The target is a TspO/MBR related protein from Bacteroidota, part of a family of helical membrane proteins. The sequence may cover just one domain.

Target sequence: MSRAQTVLPYVGNGFLLMIPVVIWNLALTDQLPAVFQPEIFWNDIPAWLTYGENGSRILVFALAGLMPIRSSTKNQGVGFFSYLAGLVLYFASWLALMYFPDSQWSTSLPGFMAPAFTPLFWLTGIGLIGESFYFNLPFRRWIFMLTAFLFVVLHCFHTYTVYDRLY

The binder is a nanobody, a single antibody domain with three binding loops, CDR1 to CDR3. Numbering runs sequentially along each chain and follows no antibody scheme.

Starting binder: QVQLQESGGGLVQAGGSLRLSCAASGSLNGSYDAGWYRQAPGKQREFVAISVGENTLYAGSVKGRFTISRDNAKNTVYLQMNSLEPEDTAVYYCNVWALAGSYWGQGTQVTVSA

Structure prediction before any mutation:
């Protein structure tokens, strides 16, 4: 039995599906518009919002890491479509802000907010792909979905606060 | 390469005013964001103000007292600081943000005496 066969079930989980977004954010942070840089984006944000957003983000990561991925279920078609479409929309929303920051789209509320609300689509995709938790923990799909929704709502409120201060 | 030079710092009594200038030299092609940061001794650098197009954003601690402006013809960014308090004592840095990254000035000392 190879080492891969022993550990593979613990590597293929929902956190793996979050890695493209994590890599994008880490690699491109310095190239994001100035207002999205941490020193500005988090400036003067109420503590309840800061802790709520970061707490829910941590929970989303933790829950995704607890969900093994099985590639052959019927829900995976819809889940993978939502995930991939969500990723495309998420990355496109950032590219618009990075390369067309003065455009009517990027200065509008929907354009500025797009990186904040488009994660709802790829997070929903992850929640539809997951079927169980590790360690015999009781699985309820809506636990992930509600946590992800809470995160997106708080992140959107944070991003709107920044938009309203700038525009 | 872009080079930034701050000026206008100095010593002022509480309640006074100063105007900082940041002149950019070199090739600044296209649009850019510009801003001011400050670092007090023994503290981390903090955001003060940024100009994005025709819009501005201020740190809560300086809003209403400080005004950022710029003259694109002169490639110069200004920070008008009114109603200064001893807590505003810091080295003030100019920052210009473009797609390729950010550029920083050397800093100018502002000291506000009680």
């Amino acid at each position: 039995m190879s080492r891969a066969q022993t550990v593979l079930p613990y590597v293929g989980n929902g956190f793996l599906l979050m890695i493209p977004v994590v890599i994008w954010n880490l690699a491109l942070t310095d190239q994001l518009p100035a207002v999205f840089q941490p020193e500005i984006f988090w400036n003067d944000i109420p503590a309840w919002l800061t802790y709520g957003e970061n707490g829910s983000r941590i929970l989303v990561f933790a829950l995704a890491g607890l969900m093994p991925i099985r590639s052959s279920t019927k829900n995976q078609g819809v889940g993978f479509f939502s995930y991939l479409a969500g990723l495309v929309l998420y990355f496109a929303s950032w590219l618009a802000l990075m390369y067309f920051p003065d455009s009517q789209w990027s200065t509008s509320l929907p354009g500025f907010m797009a990186p904040a609300f488009t994660p709802l689509f790829w997070l929903t995709g992850i929640g539809l792909i997951g079927e169980s938790f590790y360690f015999n923990l009781p699985f309820r799909r809506w636990i992930f979905m509600l946590t992800a929704f809470l995160f997106v709502v708080l992140h959107c409120f944070h991003t709107y606060t920044v938009y309203d201060r700038l525009y | 390469q872009v080079q930034l030079q701050e000026s206008g710092g100095g010593l002022v009594q509480a309640g006074g005013s100063l105007r900082l200038s940041c002149a950019a030299s070199g090739s600044l092609n296209g649009s850019y964001d510009a801003g001011w940061y400050r670092q007090a001794p023994g503290k981390q650098r903090e955001f003060v103000a940024i100009s994005v197009g025709e819009n501005t954003l201020y740190a809560g601690s300086v809003k209403g007292r400080f005004t950022i402006s710029r003259d694109n013809a002169k490639n110069t960014v200004y920070l008008q600081m009114n109603s200064l308090e001893p807590e505003d004592t810091a080295v003030y840095y100019c920052n210009v943000w473009a797609l390729a990254g950010s550029y920083w000035g050397q800093g100018t000392q502002v000291t506000v005496s009680a």

The site combines helices and loops from three stretches of the target: Asp30 to Asp44, Met98 to Asp102, and Arg165 to Tyr167. Nothing here is measured; all structures and outcomes are computed. Each design makes substitutions in the binder and is compared with the best design so far, initially the starting sequence.

Could valine 52 to tryptophan and asparagine 55 to tyrosine, both in CDR2, strengthen binding? No, they likely weaken it greatly. Originally both residues lie against the target's Leu166, and the asparagine also meets its Tyr167. The new design finds no reliable placement, perhaps because two large rings crowd this end of the target.

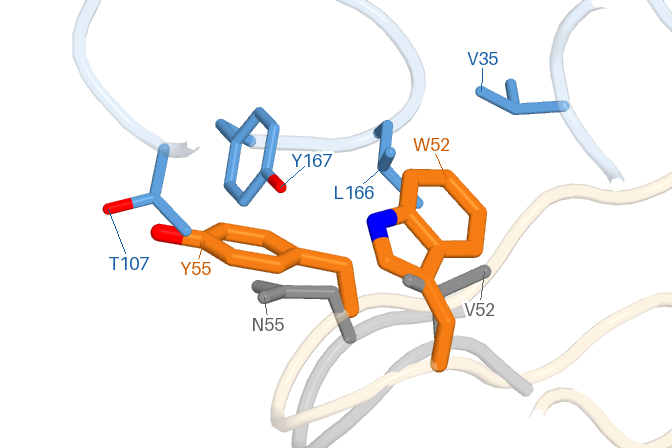
Valine 52 to tryptophan and asparagine 55 to tyrosine, overlaid on the earlier pose near target Leu166 and Tyr167, with old side chains gray, new ones orange and target residues blue. Here and below, any dashes link polar atoms that lie close in one sampled model; a bond that most other predictions lack is treated as absent in the text.

Were the binder to carry leucine 57 to phenylalanine in CDR2 and tryptophan 97 to isoleucine in CDR3, how would it fare? Likely worse. Phe57 keeps the leucine's contact with target Arg165 and adds target Ile40, while Ile97 touches the target's Ala34 and Gln37 as the tryptophan does. Binder Asp33 even gains a hydrogen bond to the target's Ala34 backbone, so the contacts do not explain the decline.

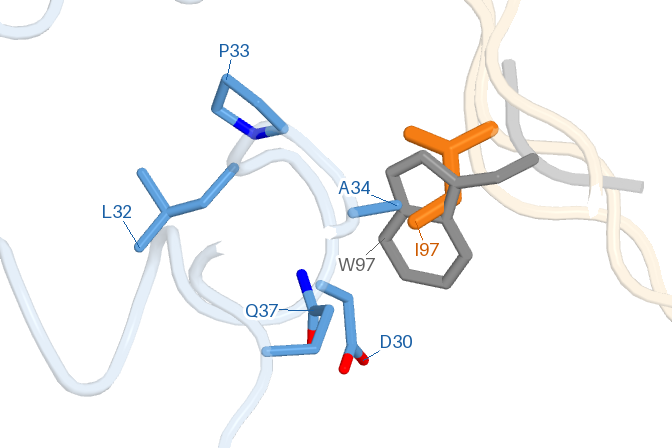
Tryptophan 97 to isoleucine, near target Ala34 and Gln37.

Would a design with isoleucine 50 to leucine and leucine 57 to glycine, both in CDR2, outcompete the best design so far? No, plausibly it would lose badly. Ile50 normally rests on target Ala34 and Ile40, and Leu57 on target Arg165, but now no convincing complex forms. Glycine removes a side chain and leucine reshapes one, so either could spoil the hydrophobic fit.

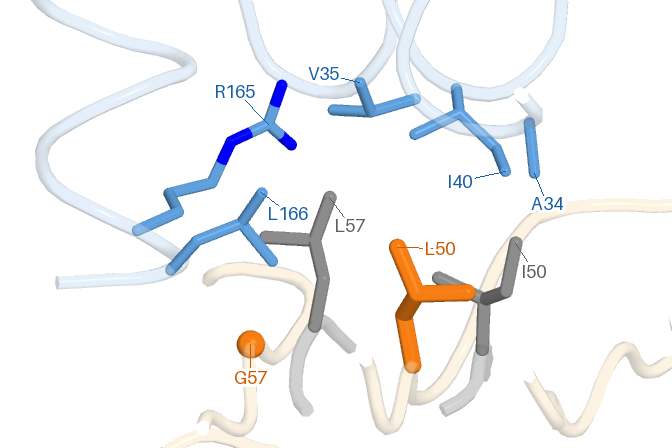
Isoleucine 50 to leucine and leucine 57 to glycine, near target Ala34, Ile40 and Arg165.

Could tryptophan 97 to histidine and leucine 99 to asparagine, both in CDR3, improve binding? Yes, they likely do. His97 retains the tryptophan's contacts with target Ala34 and Gln37, adds Pro33, and hydrogen-bonds to the target backbone at Asp30 and Leu32. Asn99 reaches the target's Tyr99, whereas the leucine has no lasting partner. Binder Ile50 loses target Ala34. A compact polar ring seems suited to this exposed backbone, though the credit cannot be divided. Both substitutions are carried forward.

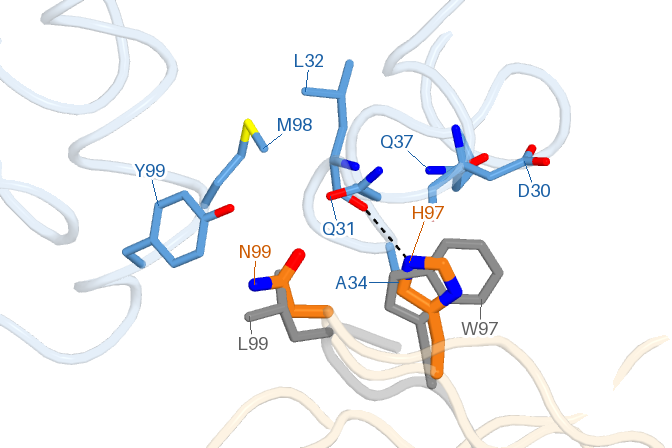
Tryptophan 97 to histidine and leucine 99 to asparagine, near target Asp30, Leu32 and Tyr99.

With aspartate 33 to methionine in CDR1 and leucine 57 to glutamine, how would the binder fare? Likely far worse than the best design so far. The aspartate sits against target Ala34 and the leucine against target Arg165; with both replaced, the binding position is uncertain. Methionine may be too long, or glutamine too polar to replace leucine.

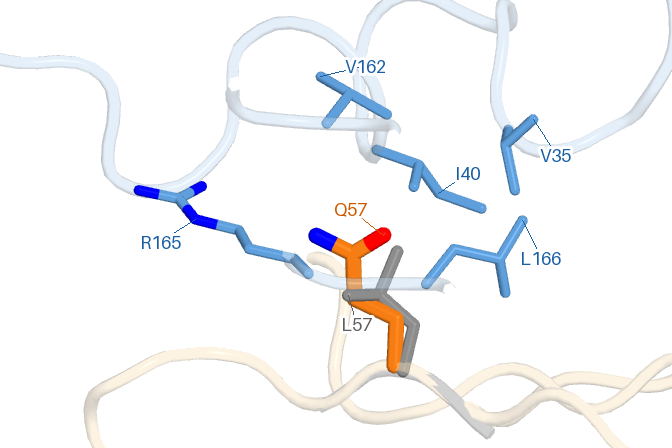
Leucine 57 to glutamine, overlaid on the earlier pose near target Arg165 and Leu166.

Would aspartate 33 to methionine win out if paired with alanine 59 to tyrosine in CDR2? No, plausibly it would lose by a wide margin. Ala59 only grazes the target's Asn43 and Asp44, and the new design again has no dependable pose. The shared methionine beside target Ala34 becomes a suspect, although it is never tested alone.

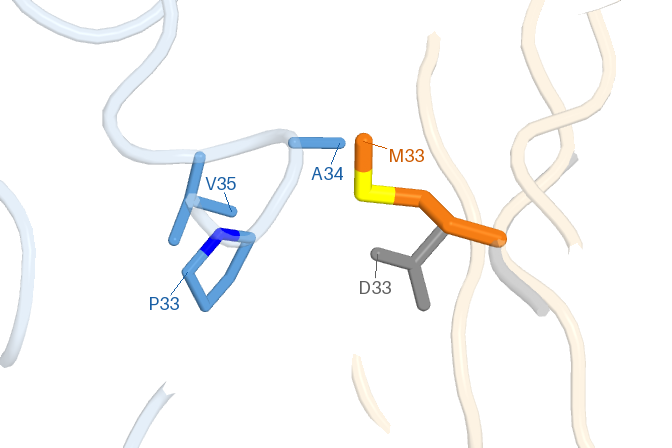
Aspartate 33 to methionine, overlaid on the earlier pose near target Pro33, Ala34 and Val35.

Could serine 31 to tryptophan in CDR1 and asparagine 55 to aspartate boost binding? No, they likely reduce it sharply. The serine's hydrogen bond to target Asp102 disappears, and tryptophan finds no stable contact. Asp55 keeps target Tyr167 but loses Leu166. CDR3 also lets go of the target's Leu32, Gln37 and Tyr99, suggesting that the disturbance spreads across the interface.

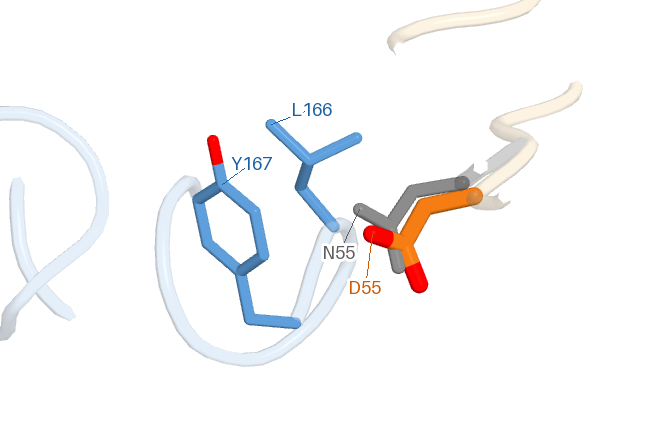
Asparagine 55 to aspartate, near target Leu166 and Tyr167.

Were the binder to carry serine 31 to tyrosine and asparagine 99 to arginine, how would it compare? Likely better. Tyr31 trades the serine's hydrogen bond for packing against target Pro101 and Asp102. Where asparagine meets only the target's Tyr99, arginine hydrogen-bonds to it and lies along the target's Gln31, Met98 and Tyr99. Binder Phe47 loses target Glu39. Rings stack well on proline, and arginine combines reach with a polar tip, so both may help. Both substitutions are kept.

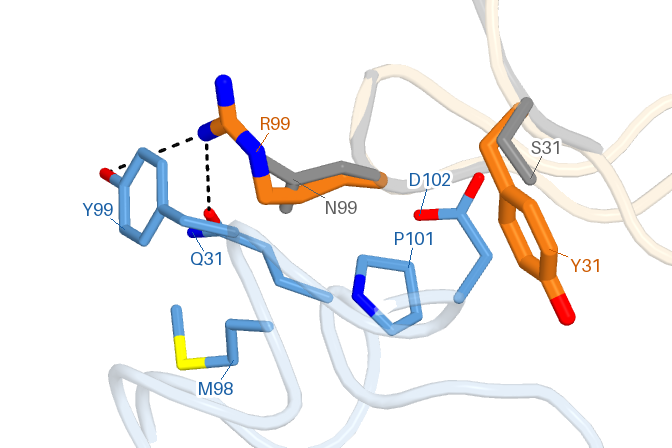
Asparagine 99 to arginine and serine 31 to tyrosine, near target Gln31, Met98, Tyr99, Pro101 and Asp102.

Would isoleucine 50 to methionine with arginine 99 to serine beat the best design so far? No, plausibly it would lose. Met50 holds target Ile40 and regains Ala34, but serine keeps none of the arginine's contacts, probably being too short. Binder His97 also loses its bond to target Asp30, and the backbone bond from binder Gly60 moves from target Asp44 to Asn43.

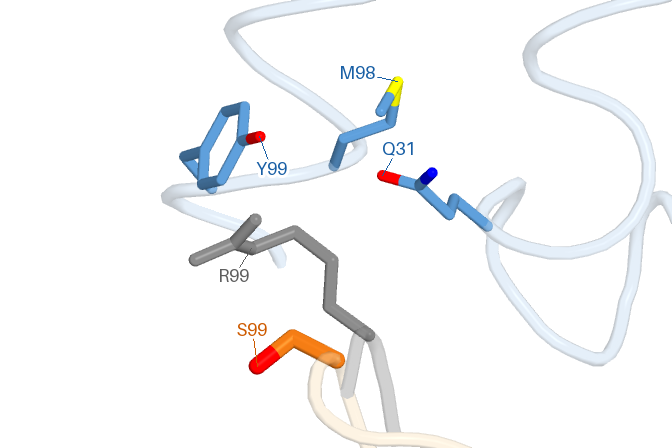
Arginine 99 to serine, near target Gln31, Met98 and Tyr99.

Could tyrosine 31 to serine, with glycine 101 to lysine in CDR3, tighten binding? No, it likely loosens it. Serine recovers its hydrogen bond to target Asp102 but gives up the ring's packing, while neither glycine nor lysine engages the target steadily. Despite new contacts elsewhere, binder Asp33 loses target Ala34, and binder His97 loses target Asp30. This hints that the tyrosine contributes, though the lysine could also disturb CDR3.

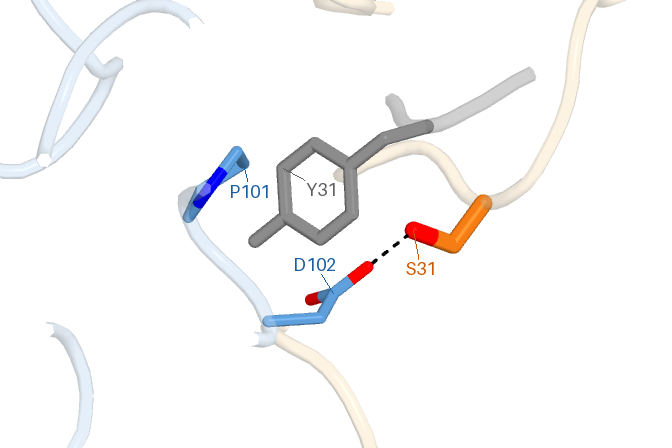
Tyrosine 31 to serine, near target Pro101 and Asp102.

How would a binder with tyrosine 31 to phenylalanine and arginine 99 to asparagine fare? Likely much worse. Phenylalanine lacks only the hydroxyl, yet leaves target Pro101 and Asp102, and binder Tyr32 meets the proline instead. Asparagine merely brushes the target's Met98 and Tyr99, and binder His97 loses target Asp30 and Gln37. Both loops appear to sit differently.

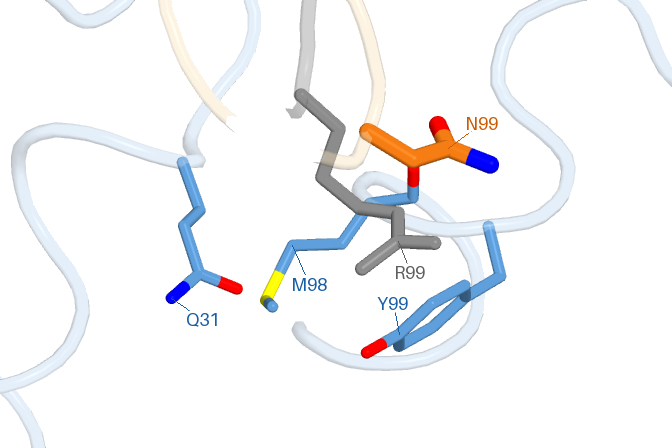
Arginine 99 to asparagine, near target Gln31, Met98 and Tyr99.

Would tyrosine 31 to phenylalanine with asparagine 55 to serine come out ahead? No, plausibly it would fall far behind. Ser55 gains a hydrogen bond to the target's Leu166 backbone but loses Tyr167. Phe31 again disengages and binder His97 suffers the same losses, while binder Arg99 slips off target Met98. The repetition suggests that tyrosine's hydroxyl helps seat its ring beside the acidic target loop.

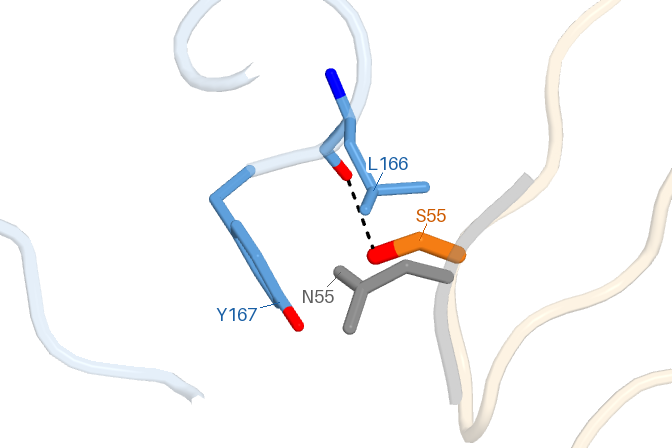
Asparagine 55 to serine, near target Leu166 and Tyr167.

Could histidine 97 to tryptophan and arginine 99 to leucine, restoring the original CDR3, raise affinity? No, they likely lower it. Tryptophan bonds to the target's Leu32 backbone but lacks histidine's links to Asp30 and Gln37. Leucine touches only the target's Tyr99 and has no polar tip to bond with it. Hydrophobic bulk seems a poor replacement for these hydrogen bonds.

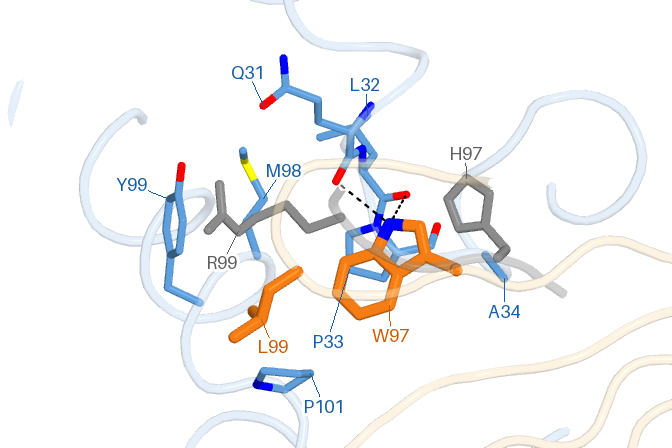
Histidine 97 to tryptophan and arginine 99 to leucine, near target Leu32, Pro33, Ala34 and Tyr99.

Were the binder given isoleucine 50 to threonine and arginine 99 to tyrosine, how would it do? Likely worse than the best design so far. Threonine still touches target Ile40, though it offers less hydrophobic surface. The new tyrosine meets the target's Tyr99 but lacks arginine's hydrogen bond and its contacts with target Gln31 and Met98. A rigid ring may be unable to follow the same path.

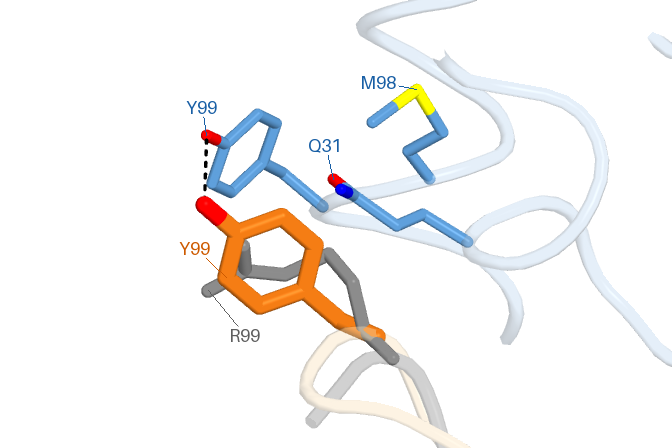
Arginine 99 to tyrosine, near target Gln31, Met98 and Tyr99.

Would tyrosine 31 to leucine with alanine 59 to tyrosine outcompete the best design so far? No, plausibly it would lose. Leucine preserves contact with target Pro101 and Asp102, so a hydroxyl is not essential for reaching them. Tyr59 presses on target Asn43, but neighboring binder Gly60 loses its backbone bond to target Asp44. That loss or leucine's smaller surface could be responsible.

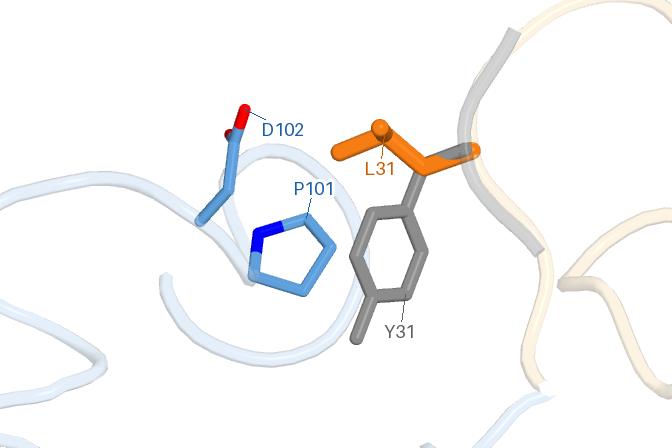
Tyrosine 31 to leucine, near target Pro101 and Asp102.

Could isoleucine 50 to serine and arginine 99 to asparagine enhance binding? No, they likely reduce it. Serine scarcely reaches target Ile40. Asparagine bonds to the target's Met98 backbone and touches its Tyr99, but misses its Gln31. Binder Tyr32 takes over target Pro101 and Asp102 from binder Tyr31, and binder His97 loses target Gln37. Shortening these side chains may let the binder shift.

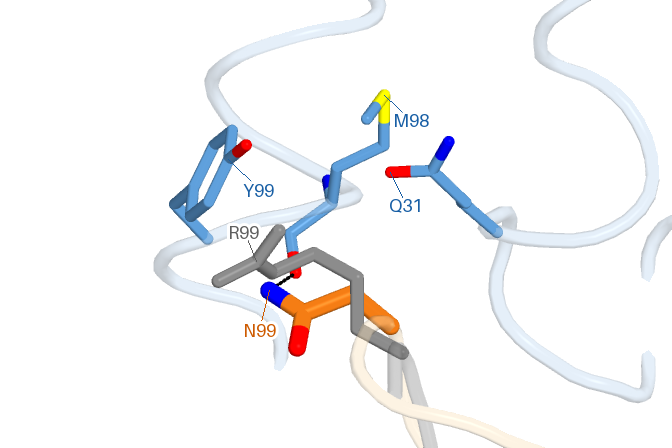
Arginine 99 to asparagine, near target Gln31, Met98 and Tyr99.

With tyrosine 31 to methionine and leucine 57 to isoleucine, how would the binder compare? Likely far worse. Methionine holds neither target Pro101 nor Asp102. Leu57 by now touches both target Arg165 and Leu166, but isoleucine keeps only the latter. As with phenylalanine at 31, binder His97 loses target Asp30 and Gln37, suggesting that CDR1 helps position CDR3.

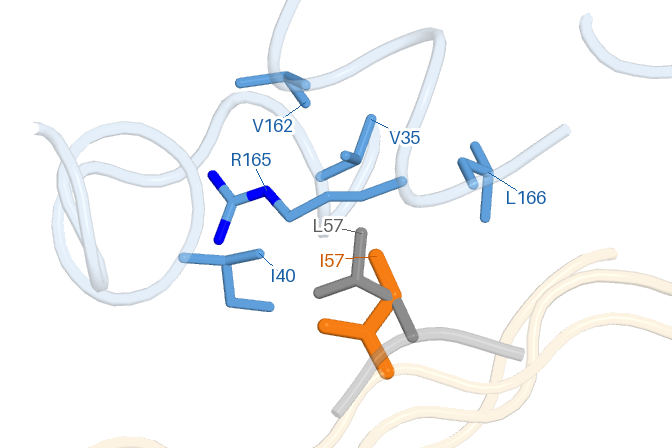
Leucine 57 to isoleucine, near target Arg165 and Leu166.

The best design overall carries serine 31 to tyrosine, tryptophan 97 to histidine and leucine 99 to arginine, the last by way of asparagine. It is predicted to bind far better than the start, with a confidently modelled interface.

Final binder: QVQLQESGGGLVQAGGSLRLSCAASGSLNGYYDAGWYRQAPGKQREFVAISVGENTLYAGSVKGRFTISRDNAKNTVYLQMNSLEPEDTAVYYCNVHARAGSYWGQGTQVTVSA

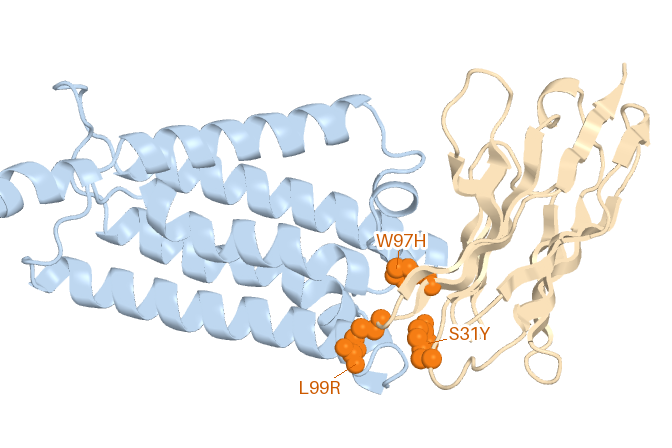
The final complex, with the target pale blue, the binder pale orange and the side chains that differ from the start as orange spheres.

Against this target, the predictions favor a compact polar ring at binder position 97, where histidine bonds to the target's Asp30 and Leu32 backbone. They favor a long hydrogen-bonding side chain at 99, where arginine spans the target's Gln31, Met98 and Tyr99, and tyrosine at 31 against target Pro101 and Asp102.

They also favor keeping the supporting residues. Binder Asp33 bonds to the target's Ala34 backbone, and the Gly60 backbone to target Asp44. The binder's hydrophobic Phe47 and Ile50 cover target Ile40, and its Tyr37 meets target Glu39. Its modestly sized Val52, Asn55 and Leu57 fit against the target's Arg165 to Tyr167.

Since substitutions always come in pairs, individual blame remains an inference. Still, the predictions argue against large rings at both 52 and 55, methionine at 33, replacing the hydrophobic side chains at 50 and 57, short or purely hydrophobic residues at 99, and especially phenylalanine, methionine or tryptophan at 31.